The target is an acetyltransferase (GNAT) family protein from Thermaceae.

Target sequence: MEPLRLTPVDEAGRRLIESWFEDPELARRLSPPDAAWWLLQHGTPGVELWLAWEGGEAVGYVQGEPDEHDPAAFHFAFAVRPDLRGQGYGKRIVRAMLEHPSLAPYRRFVASVEPDNLPSLRSLQALGFAPHSPEPDENGFLALGYARPGP

Starting minibinder: MTPYEQVFKELLFLYYWLKSPNVTRDDILEIRRRLYELEEIIRPYLAAGRPEFADLFEIAEETLKEVEAKLAQ

Structure prediction before any mutation:
């Protein structure tokens, strides 16, 4: 299966992502981006914001940032384009992120996911992410982590 | 930190605090108060012709719209 290509989100990509948030399930899982959110992402050092492509088709996106306290940890969220759910794109998006050269300095990757968001949990677990705790945090989210092997 | 960076960092904090699922009504009122204070910090820079502060003002204004929407619920 061909690797997905990741590109920085530009103005057209912003509009495309915003159109995906017309889907109620996506809006419920990830708060819809608003004008303030976009300005905050643009202004925050270390933020990565990528569209994922299969050929000429955008299939989803990834947003992530360094941990405030641990420079080796990268926190991220991802989404599949709503009409492409259930086709394995979530796993492929996260794999593409993990393989991206810009993230080579990071050793730990963390996503926070609602316990009933089974598609996202399955995508992450298929790549070797595991919950840091069996219980959700005080906000109701499970933190799933992946650590690179080694040194 | 520069004044720009200080205001940006506070706006970032208030934005995500407001989005927290555990935010209380008292928290939202405090966020509103601090957003108004930041707008007052920003205004002199706008008047002095520092257009980069327009983005900070826009973040504050958009966050205030969400504050008012949540208070109206």
């Amino acid at each position: 299966m061909e690797p997905l290509r990741l590109t920085p989100v530009d103005e057209a990509g912003r509009r495309l992502i915003e159109s995906w948030f017309e889907d109620p399930e996506l809006a419920r899982r990830l708060s819809p981006p608003d004008a303030a959110w976009w300005l905050l992402q643009h202004g925050t050092p270390g933020v990565e914001l990528w569209l994922a492509w299969e050929g000429g088709e955008a299939v989803g996106y990834v947003q992530g940032e360094p941990d405030e306290h641990d420079p080796a940890a990268f926190h991220f969220a991802f989404a599949v384009r709503p009409d492409l759910r259930g086709q394995g794109y979530g796993k492929r998006i996260v794999r593409a992120m993990l393989e991206h050269p810009s993230l080579a300095p990071y050793r730990r990757f963390v996503a926070s996911v609602e316990p009933d968001n089974l598609p996202s949990l399955r995508s992450l677990q298929a790549l070797g992410f595991a919950p840091h705790s069996p219980e959700p945090d005080e906000n109701g989210f499970l933190a799933l982590g992946y650590a690179r092997p080694g040194p | 930190m520069t004044p720009y960076e200080q205001v940006f960092k506070e706006l970032l904090f208030l934005y995500y605090w407001l989005k927290s699922p555990n935010v209380t009504r008292d928290d939202i009122l405090e966020i509103r108060r601090r957003l108004y204070e930041l707008e007052e910090i920003i205004r002199p820079y706008l008047a002095a012709g520092r257009p980069e502060f327009a983005d900070l003002f826009e973040i504050a204004e958009e966050t205030l719209k969400e504050v008012e929407a949540k208070l109206a619920q």

All structures and binding changes described here are computed predictions, and none has been checked by experiment.

Trial 1 applies L12E/Y15M/P21V to the starting binder. In helix 1, L12 rests on target L40, while Y15 hydrogen-bonds to target D34 and lies against D34, A36, W37 and L40. The loop residue P21 touches target N139. The variant ranks far lower, with no reliably modelled complex. Losing the tyrosine ring and its hydroxyl is a plausible cause, though the three effects cannot be separated.

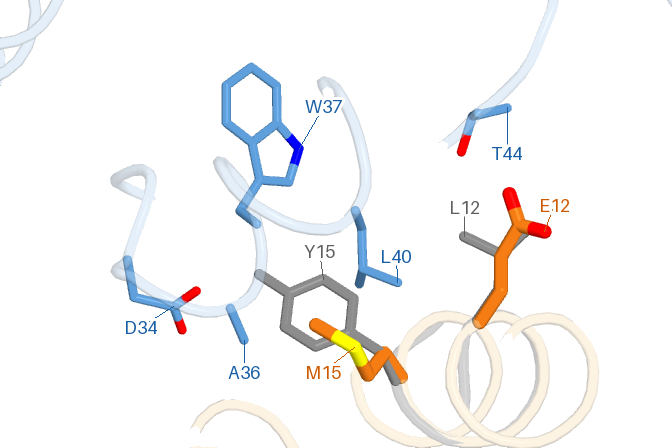
Y15M and L12E on the earlier pose, with old side chains gray, new ones orange, and target D34, A36, W37, L40 and T44 blue. In every panel, a dashed line is a polar contact in that particular model; the text goes by what most predictions agree on, which may be fewer bonds.

Trial 2, again from the start, makes L12K/Y15R/E62D, changing the same two helix 1 residues plus E62, which touches target A35 from helix 3. This is expected to reduce affinity greatly, and no dependable binding mode emerges. Arginine could in principle pair with target D34, but probably cannot replace an aromatic ring against the nonpolar residues beside it.

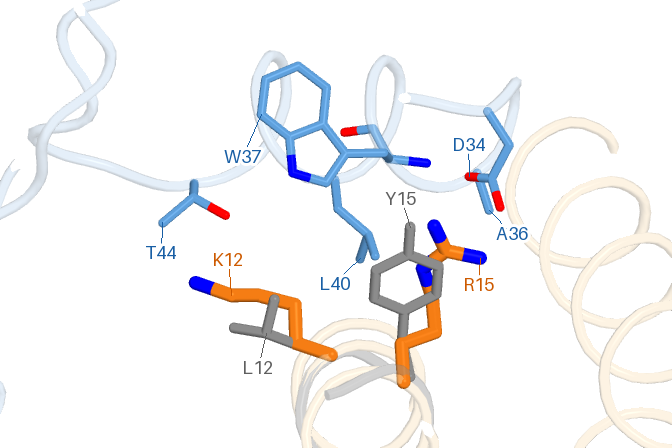
Y15R and L12K on the earlier pose, near target D34, A36, W37 and L40.

Trial 3 tests F8V/N22D/E58R. Binder F8 lies against target L40 and G43, the loop's N22 hydrogen-bonds to target N139 and the E138 backbone, and binder E58 leans on target L39. The design ranks far below the start and cannot be placed with confidence. Valine may be too short to stand in for phenylalanine, and aspartate lacks asparagine's side-chain hydrogen-bond donor.

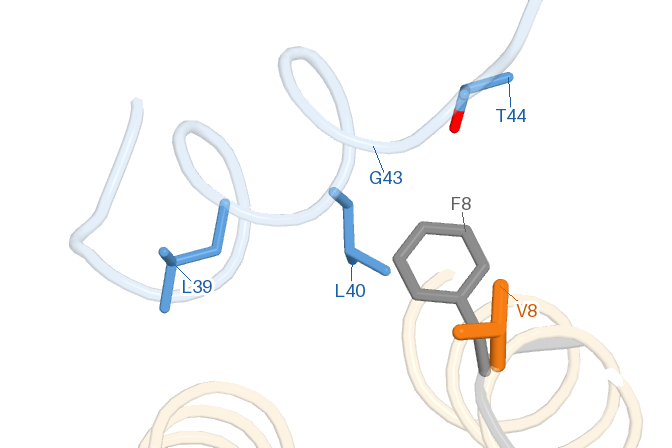
F8V on the earlier pose, near target L39, L40, G43 and T44.

Trial 4 makes one mutation, E66I, at a helix 3 position with no consistent target contact. It is expected to enhance affinity greatly and becomes the best design so far. I66 only grazes target D34, while binder E62 gains contact with target A36 and binder N22 loses its bond to target E138. So little new packing suggests that the benefit comes from removing a negative charge near the acidic D34.

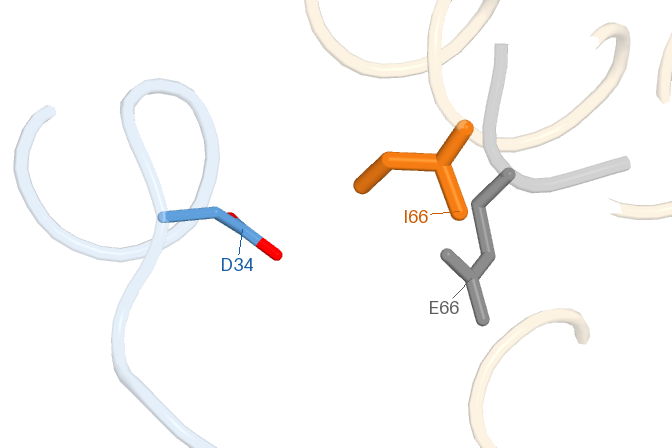
E66I beside target D34.

Trial 5 adds F8L/Y15W/N22Y to that design. Beforehand, F8 touches target L40, G43 and T44, Y15 covers the patch around target D34 and W37, and N22 bonds to target N139. The variant ranks lower. The binder is modelled in a different place, with L8 on target P115, W15 against target Q125, A130, P131 and L144, and Y22 without a steady partner. Altering three anchors together probably spoils the fit to the original site.

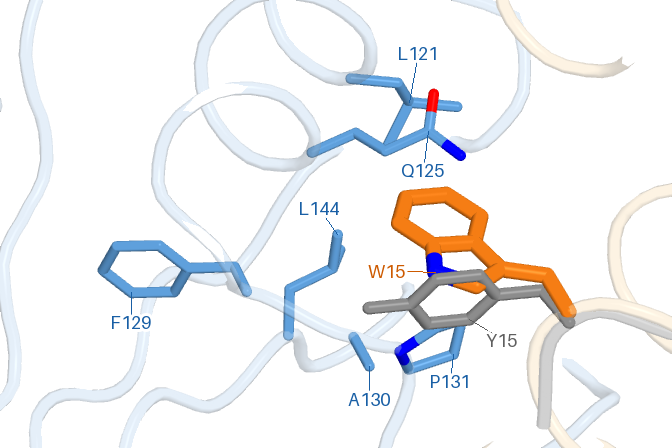
Y15W with the old binder laid onto the new pose, near target Q125, A130, P131 and L144.

Trial 6 introduces L12R/K19M in helix 1, where L12 touches target L40 and K19 forms a salt bridge with target D34. The design ranks higher, so both mutations are carried forward with E66I. R12 keeps the L40 contact and adds a salt bridge to target E65, whereas M19 merely brushes target S31 and D34. Binder Y16 now packs against target W37, and binder N22 regains its bond to target E138. Arginine plausibly helps by combining a long nonpolar stem with a charged tip, but neither mutation is tested alone.

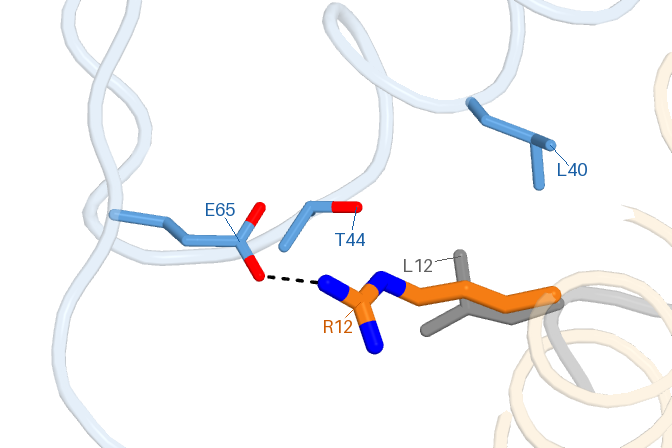
L12R with target L40, T44 and E65.

Trial 7 makes Y15L/N22Q, replacing the tyrosine on target D34, A36, W37 and L40 and the asparagine bonded to target E138 and N139. The pair is expected to reduce affinity sharply, and the binder's placement becomes uncertain. Leucine is hydrophobic but offers neither a flat ring nor a hydroxyl for D34, which may account for the drop.

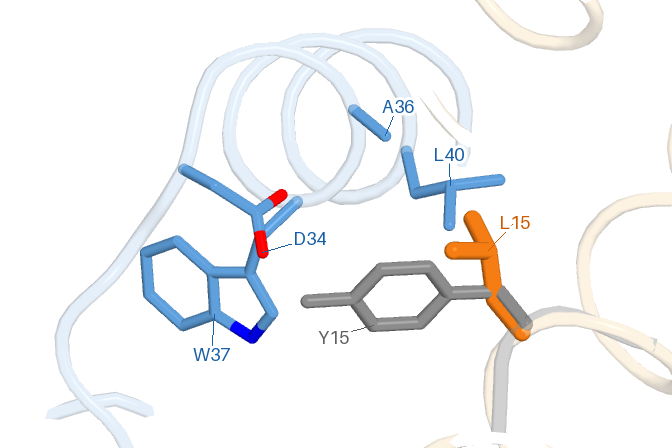
Y15L on the earlier pose, near target D34, A36, W37 and L40.

Trial 8 puts aromatic residues along helix 3 with I59Y/E62F/I66Y. I59 sits against target L39 and L40, E62 against target A35 and A36, and I66 at the edge of target D34. The result ranks far lower and yields no trustworthy complex. Three large rings probably take up more room than this side of the interface allows.

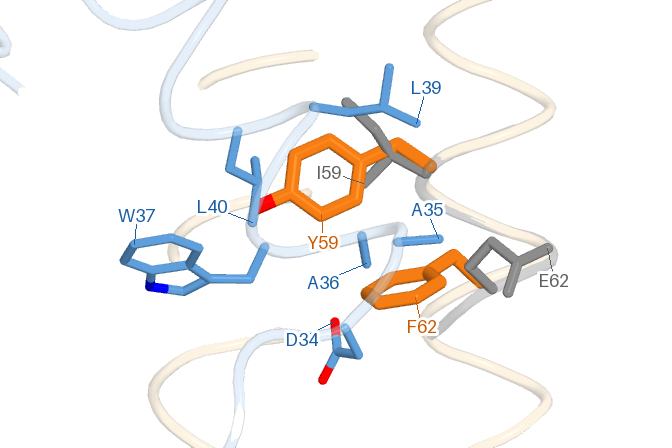
I59Y and E62F on the earlier pose, near target A35, A36, L39 and L40.

Trial 9 tests L11F, at a helix 1 position that makes no lasting contact with the target. It is expected to reduce affinity. F11 makes none either, so the contacts do not explain the result; the ring might disturb the binder's own packing.

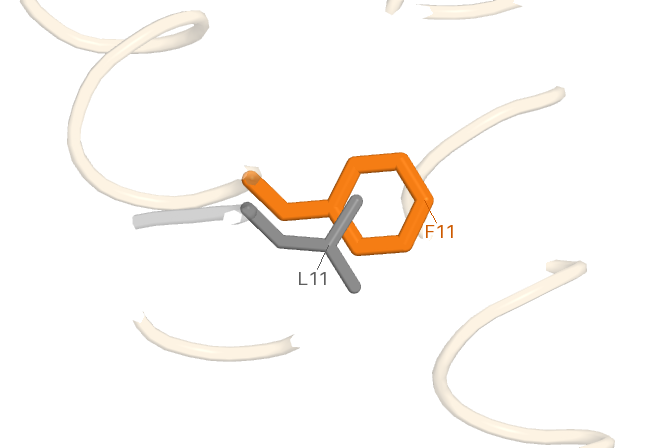
L11F, with no target residue close enough to be drawn.

Trial 10 makes R12K, exchanging the arginine that touches target L40 and pairs with target E65. The ranking is essentially unchanged, and the best design so far keeps arginine. K12 preserves both interactions and hydrogen-bonds to target T44. Binder K9 gains a salt bridge to target E68, while binder N22 trades its hydrogen bond to target N139 for simple contact. Either long, positive side chain seems to serve.

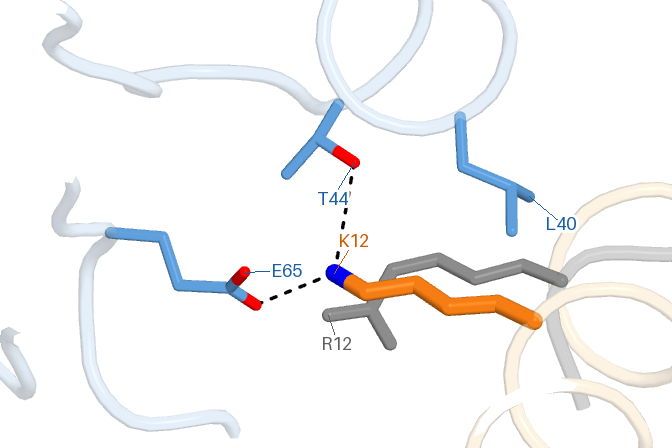
R12K with target L40, T44 and E65.

Trial 11 replaces the same arginine, on target L40 and E65, through R12T. This ranks far lower. T12 scarcely reaches L40, the salt bridge is gone, and the binder shifts, with its F8 leaving target G43 and T44 and its Y16 no longer packing against target W37. Length and positive charge at position 12 apparently help hold helix 1 in place.

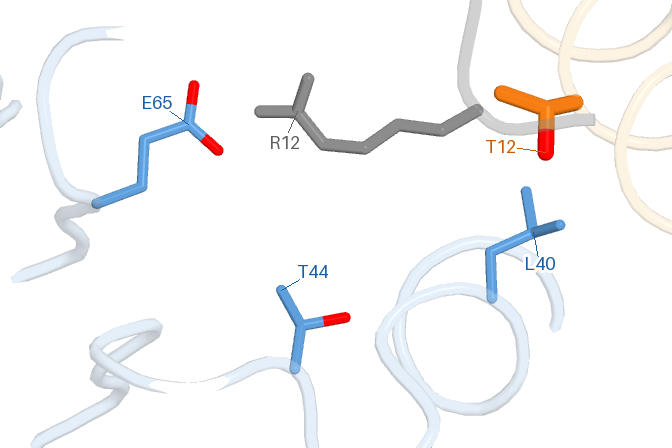
R12T with target L40, T44 and E65.

Trial 12 makes R12I/Y16V. Besides the arginine paired with target E65, it changes Y16, which hydrogen-bonds to target W37 and Q41 and rests on W37. A large reduction in affinity is expected, and no convincing pose is found. These short, branched side chains can form neither the salt bridge nor the hydrogen bonds, a likely reason for the loss.

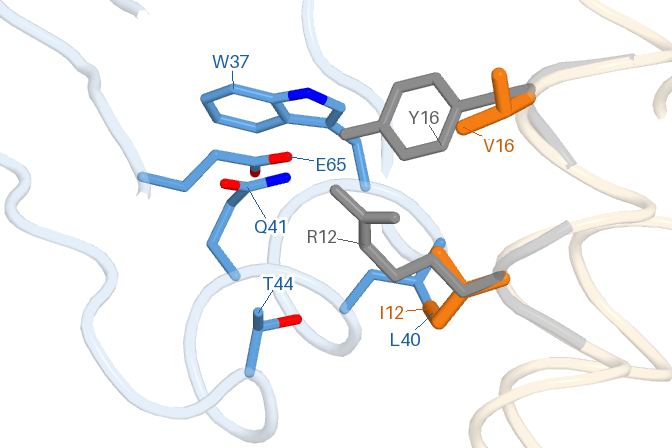
Y16V and R12I on the earlier pose, near target W37, L40, Q41 and E65.

Trial 13 tests N22Q/E62G, where N22 bonds to target E138 and N139, and E62 touches target A35 and A36. The variant ranks about level and is not adopted. Q22 keeps the E138 backbone bond, G62 hardly meets A36, and packing is lost between binder Y16 and target W37 and between binder E58 and target L39. Tolerance of glutamine here suggests that Y15L was the main problem in trial 7.

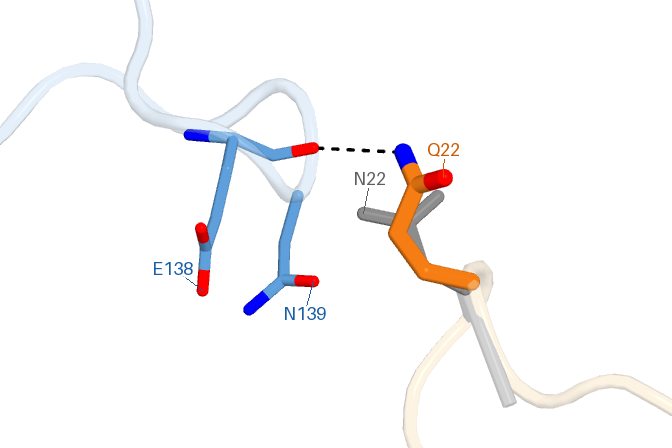
N22Q with target E138 and N139.

Trial 14 applies P21H/I59W/E62S. P21 contacts target N139, I59 target L39 and L40, and E62 target A35 and A36. The design ranks far lower, with no reliable placement. Since position 62 has just tolerated glycine, suspicion falls on crowding by tryptophan at 59, as with tyrosine in trial 8, or on losing the proline that stiffens the loop.

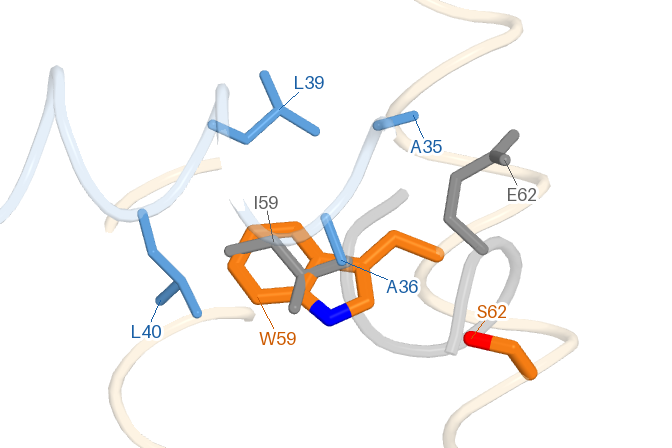
I59W and E62S with target A35, A36, L39 and L40.

Trial 15 makes D55V in helix 3, where the aspartate only skims target L39. Predicted affinity stays about the same, and the mutation is set aside. V55 touches L39 just as lightly, so this position is probably too peripheral for the change to matter much alone.

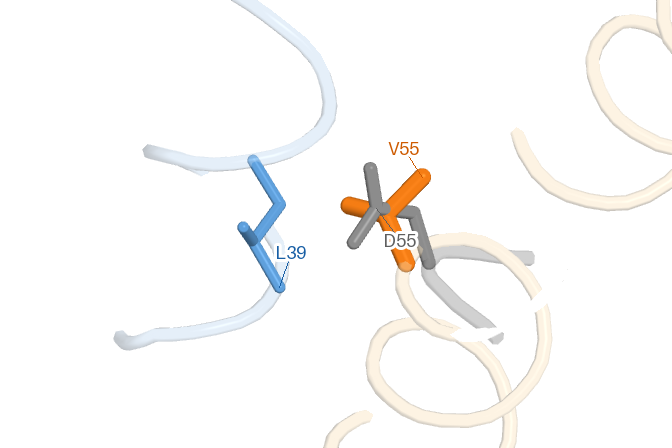
D55V beside target L39.

Trial 16 tests F8E/I59N. F8 covers target L40, G43 and T44, and I59 meets target L39 and L40. These mutations are expected to reduce affinity severely, and the complex cannot be modelled with confidence. Polar side chains are costly to bury against leucines, so the pair likely breaks up the hydrophobic centre of the interface.

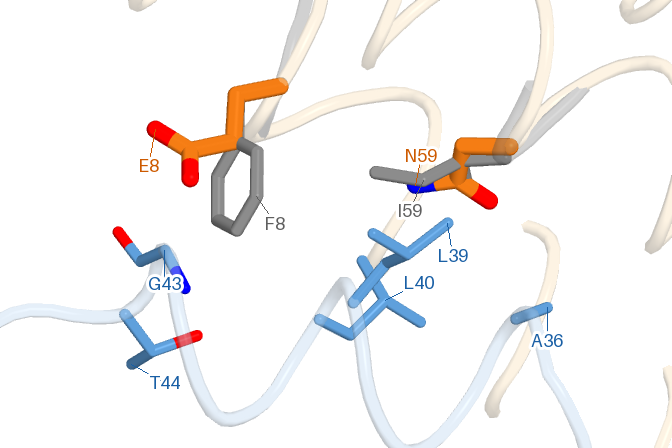
F8E and I59N on the earlier pose, near target L39, L40, G43 and T44.

Trial 17 makes V7I/R12K/D55V. V7 in helix 1 has no steady target partner, R12 engages target L40 and E65, and D55 grazes target L39. The variant ranks higher, and all three mutations are kept. I7 still has no partner and V55 remains marginal. As in trial 10, K12 retains arginine's contacts and bonds to target T44, while binder K9 pairs with target E68. Because R12K and D55V were each neutral alone, the gain may come from V7I or from the combination; the contacts do not settle which.

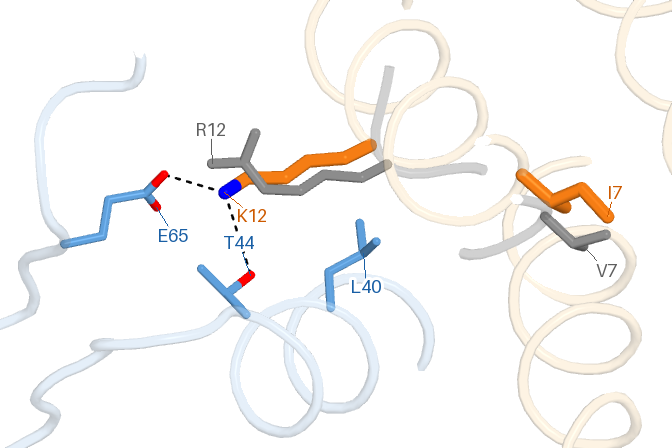
R12K and V7I with target L40, T44 and E65.

The best design overall is that of trial 17, which carries V7I/L12K/K19M/D55V/E66I and ranks far higher than the start, with a confidently predicted interface.

Final sequence: MTPYEQIFKELKFLYYWLMSPNVTRDDILEIRRRLYELEEIIRPYLAAGRPEFAVLFEIAEETLKIVEAKLAQ

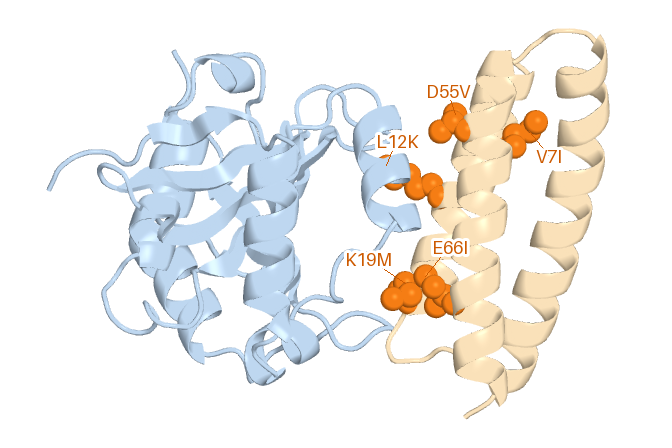
The final complex, with the target pale blue, the binder pale orange, and side chains that differ from the start as orange spheres.

The predictions favor a binder that covers the target helix around L39 and L40 with well-fitted hydrophobic side chains: phenylalanine at 8 and isoleucine at 59. Tyrosines at 15 and 16 combine packing with hydrogen bonds to target D34, W37 and Q41. Position 12 does best with lysine or arginine, long enough to cross target L40 and reach target E65, and binder K9 adds a salt bridge to target E68. In the final model, binder S20, P21 and N22 hold the target loop at E138, N139 and F141. Near target D34, isoleucine is strongly preferred to glutamate at binder position 66, while positions 55 and 62 appear more forgiving.

The predictions argue against a short side chain at 12 or phenylalanine at 11. On the less direct evidence of combined mutations, they also disfavor replacing either tyrosine, making 8 smaller or charged, and putting a polar residue or a bulky ring at 59.